Q: Which surface of the target does this binder cover? The target is a TonB C-terminal domain-containing protein from Verrucomicrobiae, and the design is a 93-residue minibinder.

Target sequence: MSFPRNKATRKNYKDTQYLWYMAHKDGKTELQIEMTASVNGQTLIADLPRIVNQTMIEAAIDYGRKAGWTPDQAGPPFRCKYLRGQFTRLED

Starting binder: SYLARLIHLILAIGMASVALEQAEESGDEKLAKKLKGFLSRKKSYAGKTLDDEIVDKINNILFEAEERIEEEGLSMEQAREVYKEIAEAALSQ

Modelled complex:
Amino acid sequence: MSFPRNKATRKNYKDTQYLWYMAHKDGKTELQIEMTASVNGQTLIADLPRIVNQTMIEAAIDYGRKAGWTPDQAGPPFRCKYLRGQFTRLED
Amino acid sequence: SYLARLIHLILAIGMASVALEQAEESGDEKLAKKLKGFLSRKKSYAGKTLDDEIVDKINNILFEAEERIEEEGLSMEQAREVYKEIAEAALSQ
């Protein structure tokens, strides 16, 4: 519901196209990613540091896929945090 | 020098962040909007022009400094010294 696909940026990575969007709330940066082909697929949501680059977006995709993000299936957001070069999954 | 440029970048982002929090707390919407624009442009430029290792170091410096400033409730002048101290220690290695 909250992912703004019409404002999102397309990114081709490892033969799959994703949509990503950067939200800025309360001085924090929140990266949101969905798979382009899977409308209503699971959104990846990552808390990012203040300065972001394309490598961090690619790392978020890699981490999500490895850690159980299922962008081709519906579900509550997959949440994670980037700190000191590493992603960790955030739990409910 | 390059080191001095990195320290100035860290100070610019850090002190603008502190000023933004103060502007939001005081309800100064005009200043807050200006500071948000400044921060957005500065952070975007840094992400596009610096290599990944330097970006990671700067992000760690900003995180560590912000944490200490918040825990100790530091003034603007004290916050500046914290950013500078941490940046110099981390970037001089």

A: It covers the target's loop from Pro49 to Asn53, the nearby helical residue Thr55, and Tyr82 and Leu83 on a strand. The binder faces them with its first three helices. Every structure here is computed, and each verdict on binding comes from those models rather than from measurement.

Q: The binder's Lys43, on helix 2, lies against the target's Arg50. How does isoleucine in place of Lys43 rate?

A: Strongly beneficial, by prediction, and this mutant becomes the current lead. Ile43 touches both Arg50 and Ile51 of the target, although the binder's Ile13 loses its contact with the latter. The gain probably comes from removing repulsion between two positive charges while adding nonpolar packing.

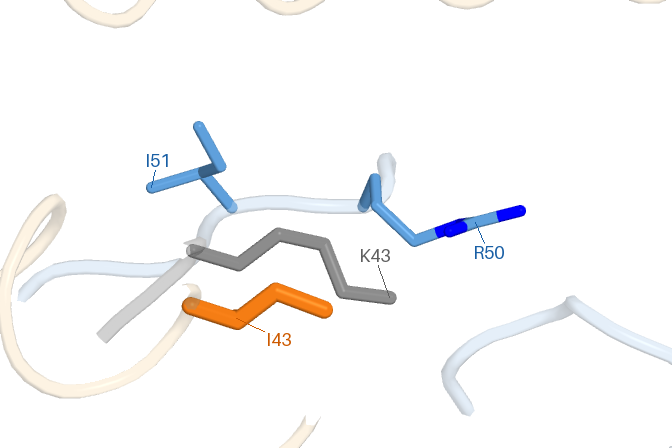
Isoleucine (orange) in place of the binder's Lys43 (gray), with the target's Arg50 and Ile51 (blue). The close-ups each come from a single predicted structure, whose polar contacts are dashed; the text counts only contacts that most of the models share.

Q: Take alanine in place of Ser17, phenylalanine in place of Ile43 and proline in place of Asp52. Ser17, on helix 1, hydrogen-bonds to target Arg50, Ile43 touches target Arg50 and Ile51, and Asp52, on helix 3, hydrogen-bonds to target Asn53 and Thr55. Do these changes undermine the current lead?

A: Yes, predicted binding falls, so they are dropped. Phe43 keeps the same partners, but Ala17 has no lasting contact and Pro52 only grazes target Asn53. The lost hydrogen bonds or proline's strain on a helix could be responsible.

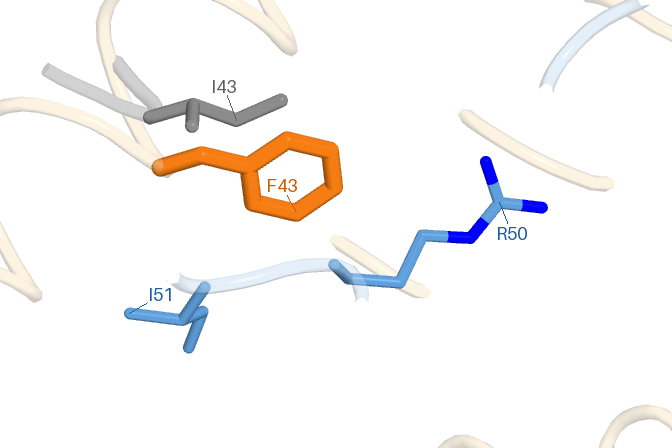
Phenylalanine in place of Ile43, with target Arg50 and Ile51.

Q: Gly47, on helix 2, just brushes target Ile51, Val52 and Asn53. Would threonine in place of Gly47 be a step backward?

A: More like standing still, in the models, so glycine stays. Thr47 rests against target Asn53, while Ile43 eases away from target Arg50. The two effects may cancel.

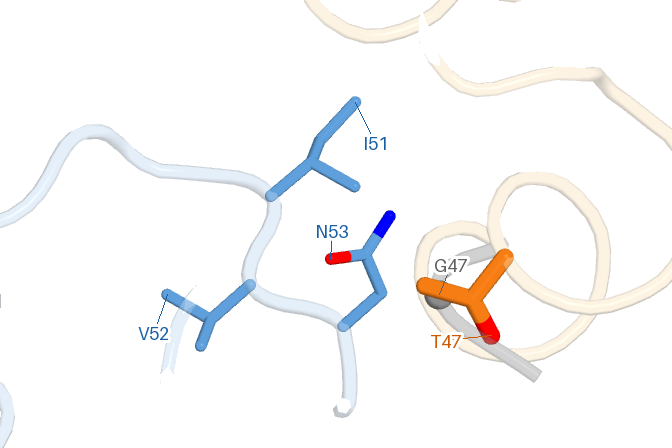
Threonine in place of Gly47, with target Ile51, Val52 and Asn53.

Q: Evaluate serine in place of that same Gly47, with glutamate in place of Asp56, a helix 3 residue that now skims target Met56 and Tyr82. Better binder, worse binder or equivalent?

A: A better predicted binder, and both changes enter the current lead. Ser47 meets target Asn53, while Glu56 lies against target Tyr82 and hydrogen-bonds to it and to the backbone of target Gly85. Ile43 again loosens from target Arg50. Glutamate's longer reach plausibly helps, though its share cannot be separated from serine's.

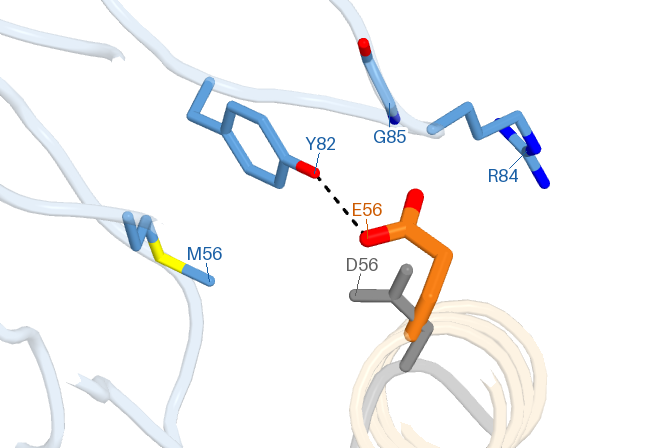
Glutamate in place of Asp56, with target Met56, Tyr82, Arg84 and Gly85.

Q: Rate tyrosine in place of His8 together with glutamate in place of Asp52. His8, on helix 1, has no regular target partner, and Asp52 hydrogen-bonds to target Asn53 and Thr55.

A: Very harmful, the predictions suggest, and neither is kept. Tyr8 finds no partner either, and Glu52 touches target Thr55 but makes neither hydrogen bond. Glutamate may be too long for this spot, though Tyr8 could also affect the binder's fold.

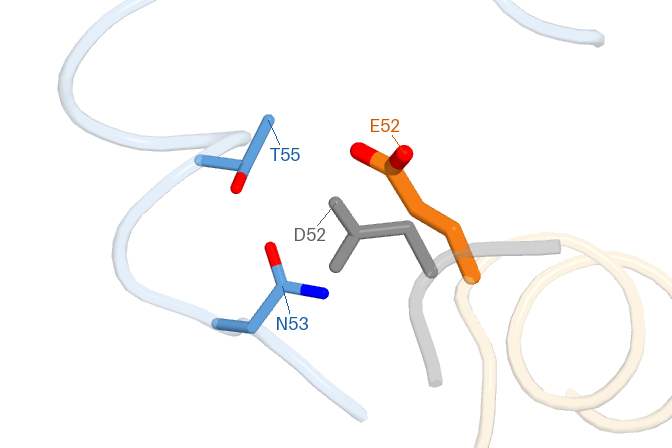
Glutamate in place of Asp52, with target Asn53 and Thr55.

Q: Asp51 sits in a binder loop with no consistent target contact. Does serine in place of Asp51 undermine the current lead?

A: No, it is predicted to keep pace, and the lead is unchanged. Ser51 also stays out of the interface, which suggests that the charge here matters little.

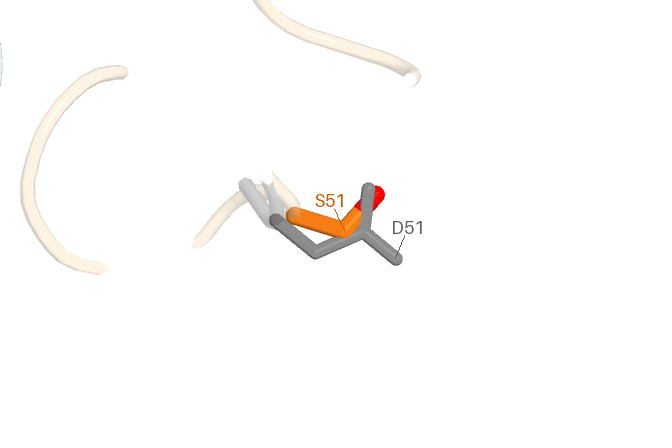
Serine in place of Asp51, with no target residue near enough to draw.

Q: Ile43 now only brushes target Arg50 and Ile51, while Glu56 bonds to target Tyr82 and Gly85. Would tryptophan in place of both Ile43 and Glu56 be a step backward?

A: Yes, predicted binding worsens sharply, and the pair is discarded. The models cannot place this mutant reliably, so its contacts are unknown. Two bulky rings may be more than the interface can hold.

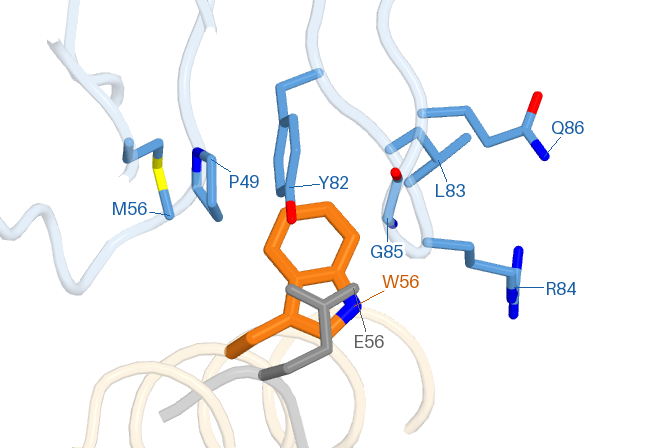
Tryptophan in place of Glu56, overlaid on the earlier pose, with target Tyr82, Leu83, Arg84 and Gly85.

Q: On helix 3, Asn59 touches target Pro49 and Ile51 and hydrogen-bonds to the latter's backbone, while Glu66 forms a salt bridge with target Arg50. Is tyrosine in place of both Asn59 and Glu66 better, worse or equivalent?

A: Worse, as modelled, so the current lead stands. The binder shifts to a different pose, where Tyr59 meets target Met22 and Thr29 and bonds to the backbone of target Arg50, and Tyr66 touches target Gln54. These contacts apparently fail to make up for the original ones.

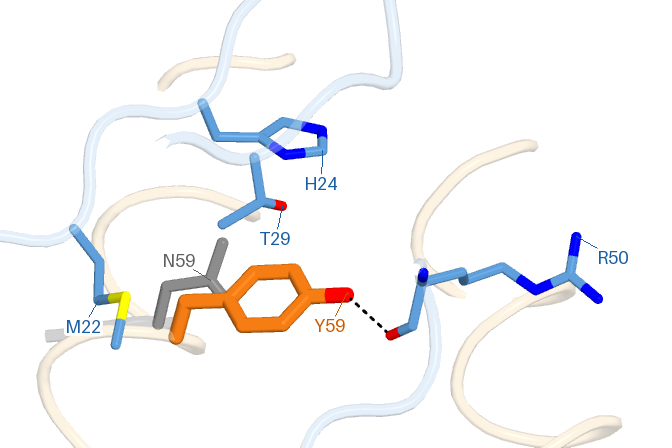
Tyrosine in place of Asn59, the old binder overlaid on the new pose, with target Met22, His24, Thr29 and Arg50.

Q: Rate tyrosine in place of Ile43 with serine in place of Val55. Ile43 grazes target Arg50 and Ile51, and Val55, on helix 3, presses against that same Ile51.

A: Very harmful, by prediction, and both are set aside. No dependable bound arrangement emerges. A small polar serine may leave target Ile51 poorly covered, but this mutant alone cannot show which change is responsible.

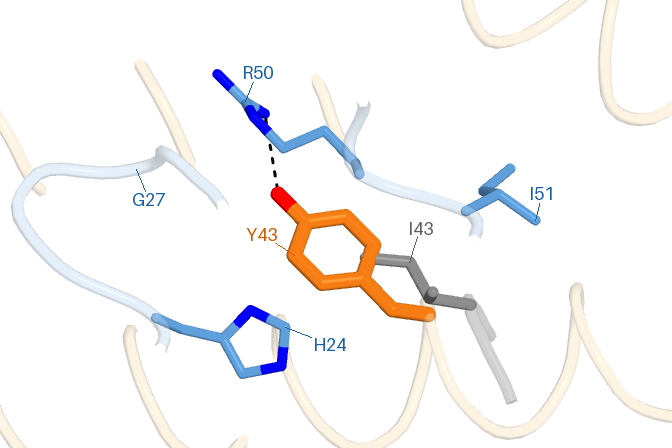
Tyrosine in place of Ile43, with target His24, Gly27, Arg50 and Ile51.

Q: Does leucine in place of Asn59, which touches target Pro49 and bonds to the backbone of target Ile51, undermine the current lead?

A: Yes, severely in the models, which find no convincing fit, so asparagine stays. Leucine is similar in size, but its side chain cannot hydrogen-bond. That points to the bond with the target's backbone as an important anchor.

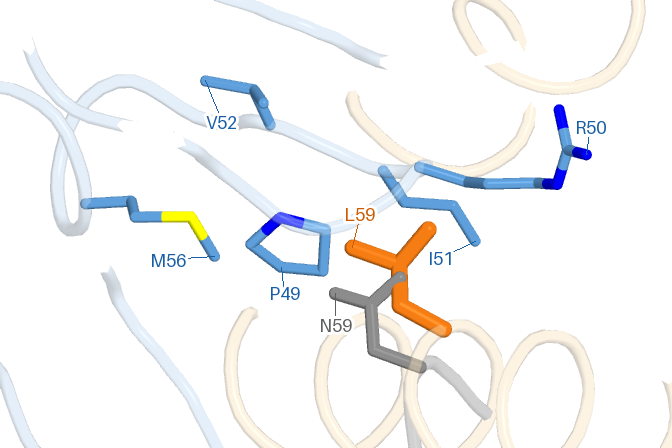
Leucine in place of Asn59, overlaid on the earlier pose, with target Pro49 through Val52 and Met56.

Q: Ser47 touches target Asn53, and Asp52 bonds to target Asn53 and Thr55. Would asparagine in place of Ser47, with serine in place of Asp52, be a step backward?

A: Yes, expected binding worsens, and the lead holds. Asn47 hydrogen-bonds to target Asn53 and the backbone of target Val52, and binder Ile13 gains contact with target Arg50 and Ile51. Ser52, however, has no steady partner. That loss may outweigh the gains, though the contacts do not settle it.

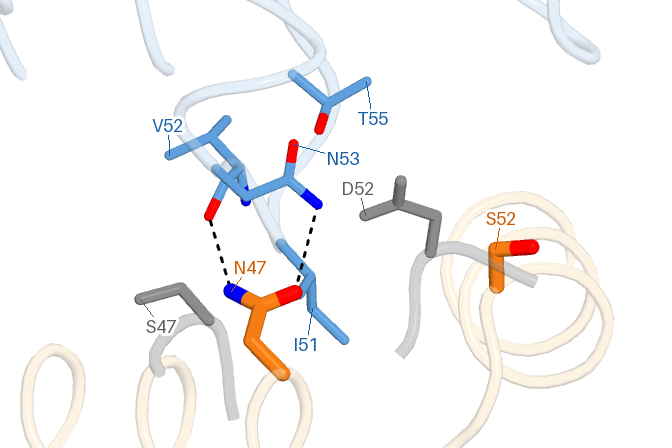
Asparagine in place of Ser47 and serine in place of Asp52, with target Ile51, Val52, Asn53 and Thr55.

Q: Evaluate tyrosine in place of Asn59 on its own, where the asparagine meets target Pro49 and Ile51. Better, worse or equivalent?

A: A far worse predicted binder, which is not kept. It has no trustworthy placement even with Glu66 retained. The ring probably cannot fit where the small amide reaches the target's backbone.

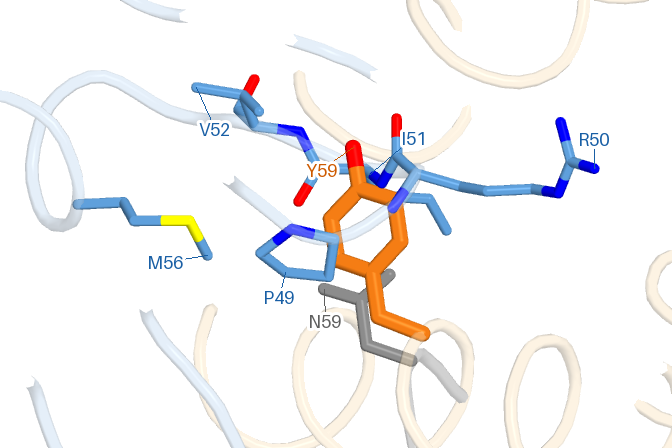
Tyrosine in place of Asn59, overlaid on the earlier pose, with target Pro49 through Val52 and Met56.

Q: Rate isoleucine in place of Ser17, serine in place of Asp52 and isoleucine in place of Val55. Ser17 bonds to target Arg50, Asp52 bonds to target Asn53 and Thr55, and Val55 touches target Ile51.

A: Beneficial, according to the predictions, and all three join the current lead. Ile17 lies against target Arg50, Ser52 hydrogen-bonds to target Asn53, and Ile55 reaches both target Ile51 and Asn53. Fuller packing around the loop is a plausible reason. No single change can take the credit, and Ser52 also appears in a mutant that fares worse.

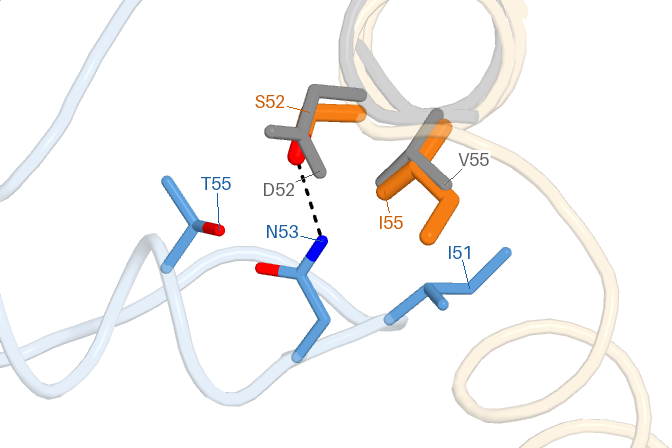
Serine in place of Asp52 and isoleucine in place of Val55, with target Ile51, Asn53 and Thr55.

Q: Ile43 now rests against target Arg50 and Ile51, and Leu62, on helix 3, also touches that arginine. Does phenylalanine in place of Ile43, with arginine in place of Leu62, undermine the lead?

A: Yes, predicted binding drops steeply, and the pair is dropped. The models settle on no clear complex. Arg62 would bring a positive charge beside target Arg50, so repulsion is a reasonable guess, though phenylalanine may contribute.

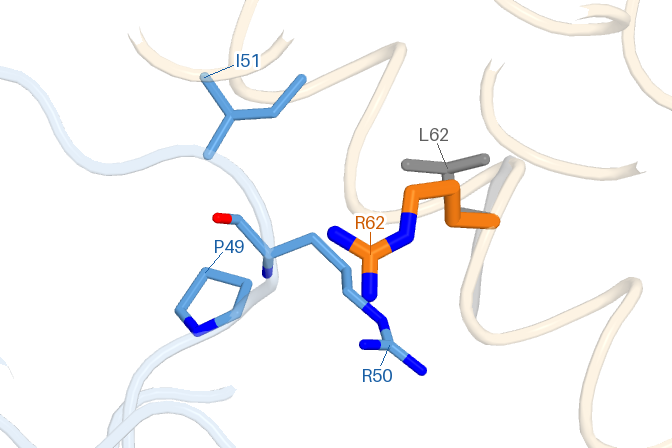
Arginine in place of Leu62, overlaid on the earlier pose, with target Pro49, Arg50 and Ile51.

Q: On helix 3, Ile55 touches target Ile51 and Asn53, Ile58 touches target Ile51, and Glu66 pairs with target Arg50. Would valine in place of both Ile55 and Ile58, plus tryptophan in place of Glu66, be a step backward?

A: Yes, a long one in the models, and none is retained. Both valines still reach target Ile51, but Val55 misses target Asn53 and Trp66 has no stable contact. The lost salt bridge and thinner packing may both count.

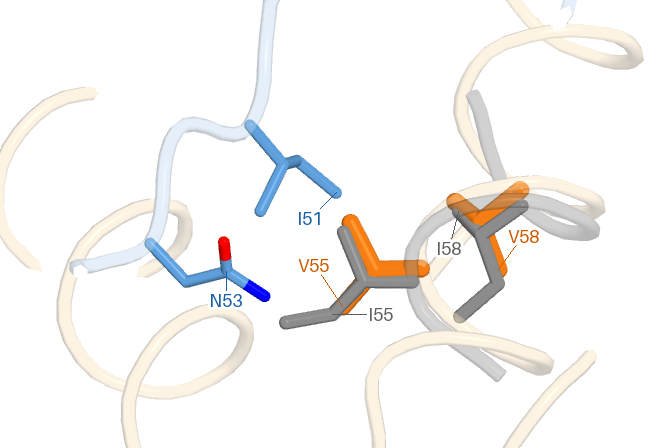
Valine in place of Ile55 and Ile58, with target Ile51 and Asn53.

Q: Evaluate tyrosine in place of Ile43 alone, where isoleucine lies against target Arg50 and Ile51. Better, worse or equivalent?

A: Equivalent, as computed, so isoleucine stays. Tyr43 keeps both contacts and adds a hydrogen bond to target Arg50, while Ser47 settles against target Asn53, with no evident benefit. Since the ring is tolerated here, the earlier pairing of Tyr43 with Ser55 probably suffers from the serine, although the two mutants come from different leads.

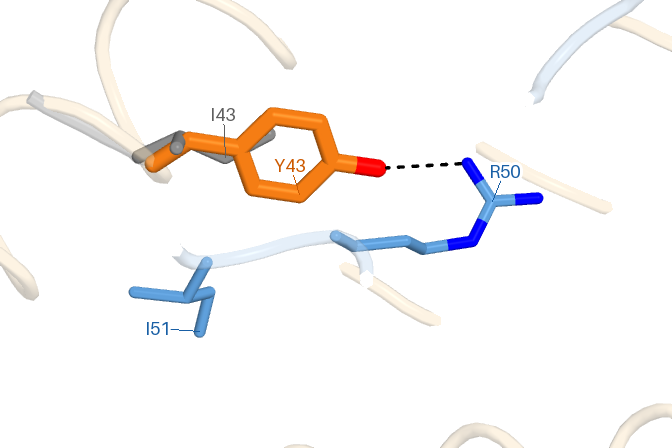
Tyrosine in place of Ile43, with target Arg50 and Ile51.

Q: Rate aspartate in place of Ile17, tyrosine in place of Ser47 and lysine in place of Asn59. Ile17 touches target Arg50, Ser47 skims target Ile51 through Asn53, and Asn59 holds target Pro49 and Ile51.

A: Highly harmful to predicted binding, so the lead is unchanged. There is no reliable structure to read contacts from. Losing Asn59 could be enough, judging by the single changes there, and lysine might also repel target Arg50.

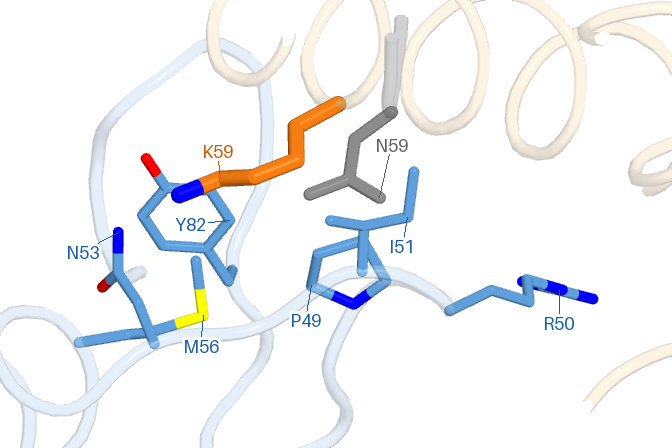
Lysine in place of Asn59, with target Pro49, Arg50, Ile51, Asn53, Met56 and Tyr82.

Q: Take glutamate in place of Ile43, histidine in place of Glu56 and tryptophan in place of Asn59. On the target, the old residues engage Arg50 and Ile51, Tyr82 and Gly85, and Pro49 and Ile51, respectively. Does this undermine the lead?

A: Yes, greatly, by prediction, and the mutant is discarded. Its position on the target is uncertain. Likely costs include a charge beside nonpolar target Ile51 and a large ring where the backbone hydrogen bond forms.

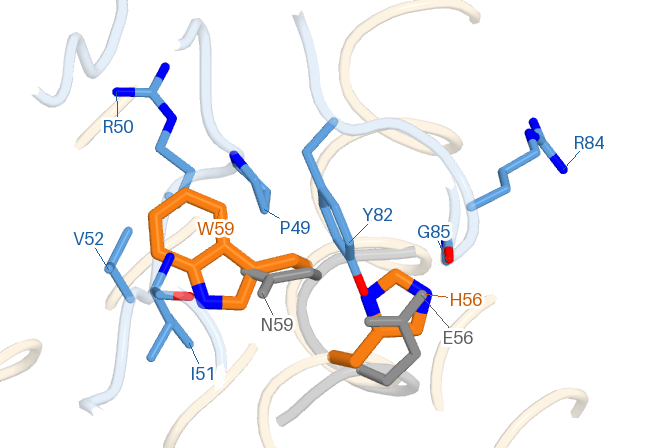
Histidine in place of Glu56 and tryptophan in place of Asn59, overlaid on the earlier pose, with target Pro49, Ile51, Tyr82 and Gly85.

Q: Ile17 touches target Arg50, and Asn59 engages target Pro49 and Ile51. Would serine in place of Ile17, with aspartate in place of Asn59, be a step backward?

A: Yes, modelled binding worsens, and neither is kept. Ser17 bonds to target Arg50, while Asp59 preserves the packing and bonds to the backbone of target Arg50 and Ile51. Ser47 gains contact with target Asn53, but Glu56 loses its hold on target Tyr82. That loss, the missing Ile17 packing or the cost of burying a charge may outweigh the new bonds.

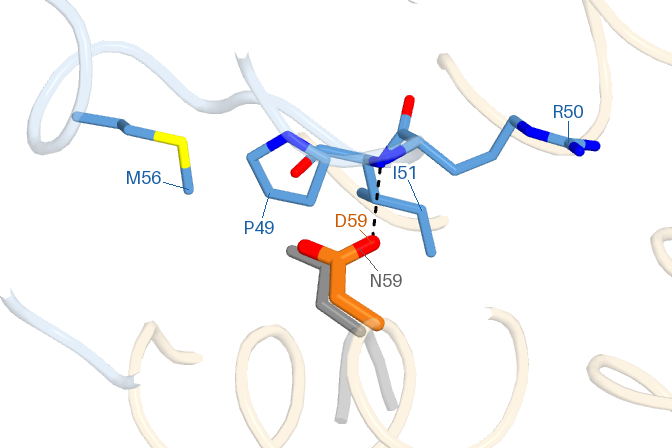
Aspartate in place of Asn59, with target Pro49, Arg50, Ile51 and Met56.

Q: Which design comes out best overall?

A: The current lead, which carries Ile17, Ile43, Ser47, Ser52, Ile55 and Glu56. It is predicted to bind far better than the starting design, and its interface is modelled with confidence.

Final binder: SYLARLIHLILAIGMAIVALEQAEESGDEKLAKKLKGFLSRKISYASKTLDSEIIEKINNILFEAEERIEEEGLSMEQAREVYKEIAEAALSQ

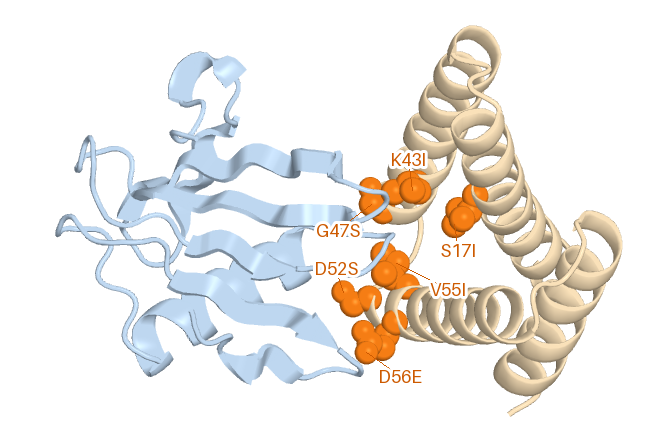
The whole final complex, with the target pale blue, the binder pale orange and the side chains that differ from the start as orange spheres.

Q: What does this target want from a binder?

A: The predictions favor a binder built around the target's Arg50 and Ile51. The arginine is flanked by binder Ile17, Ile43 and Leu62, with Glu66 balancing its charge. Target Ile51 is covered by the nonpolar side chains of binder Ile43, Ala46, Ile55 and Ile58, and position 43 also accepts tyrosine. Binder Asn59 supplies a compact amide that bonds to the loop's backbone, and every mutant replacing it fares worse.

At the edges, the favored design has small serines at 47 and 52 near target Asn53, a glutamate at 56 long enough to reach target Tyr82 and Gly85, and Phe63 against target Leu83. The models argue against positive charge near target Arg50 and against bulky or nonpolar residues at binder position 59. Less certainly, since the evidence comes from combined changes, they also discourage a small polar residue at 55, glutamate or proline at 52, and aromatic rings at 56 or 66.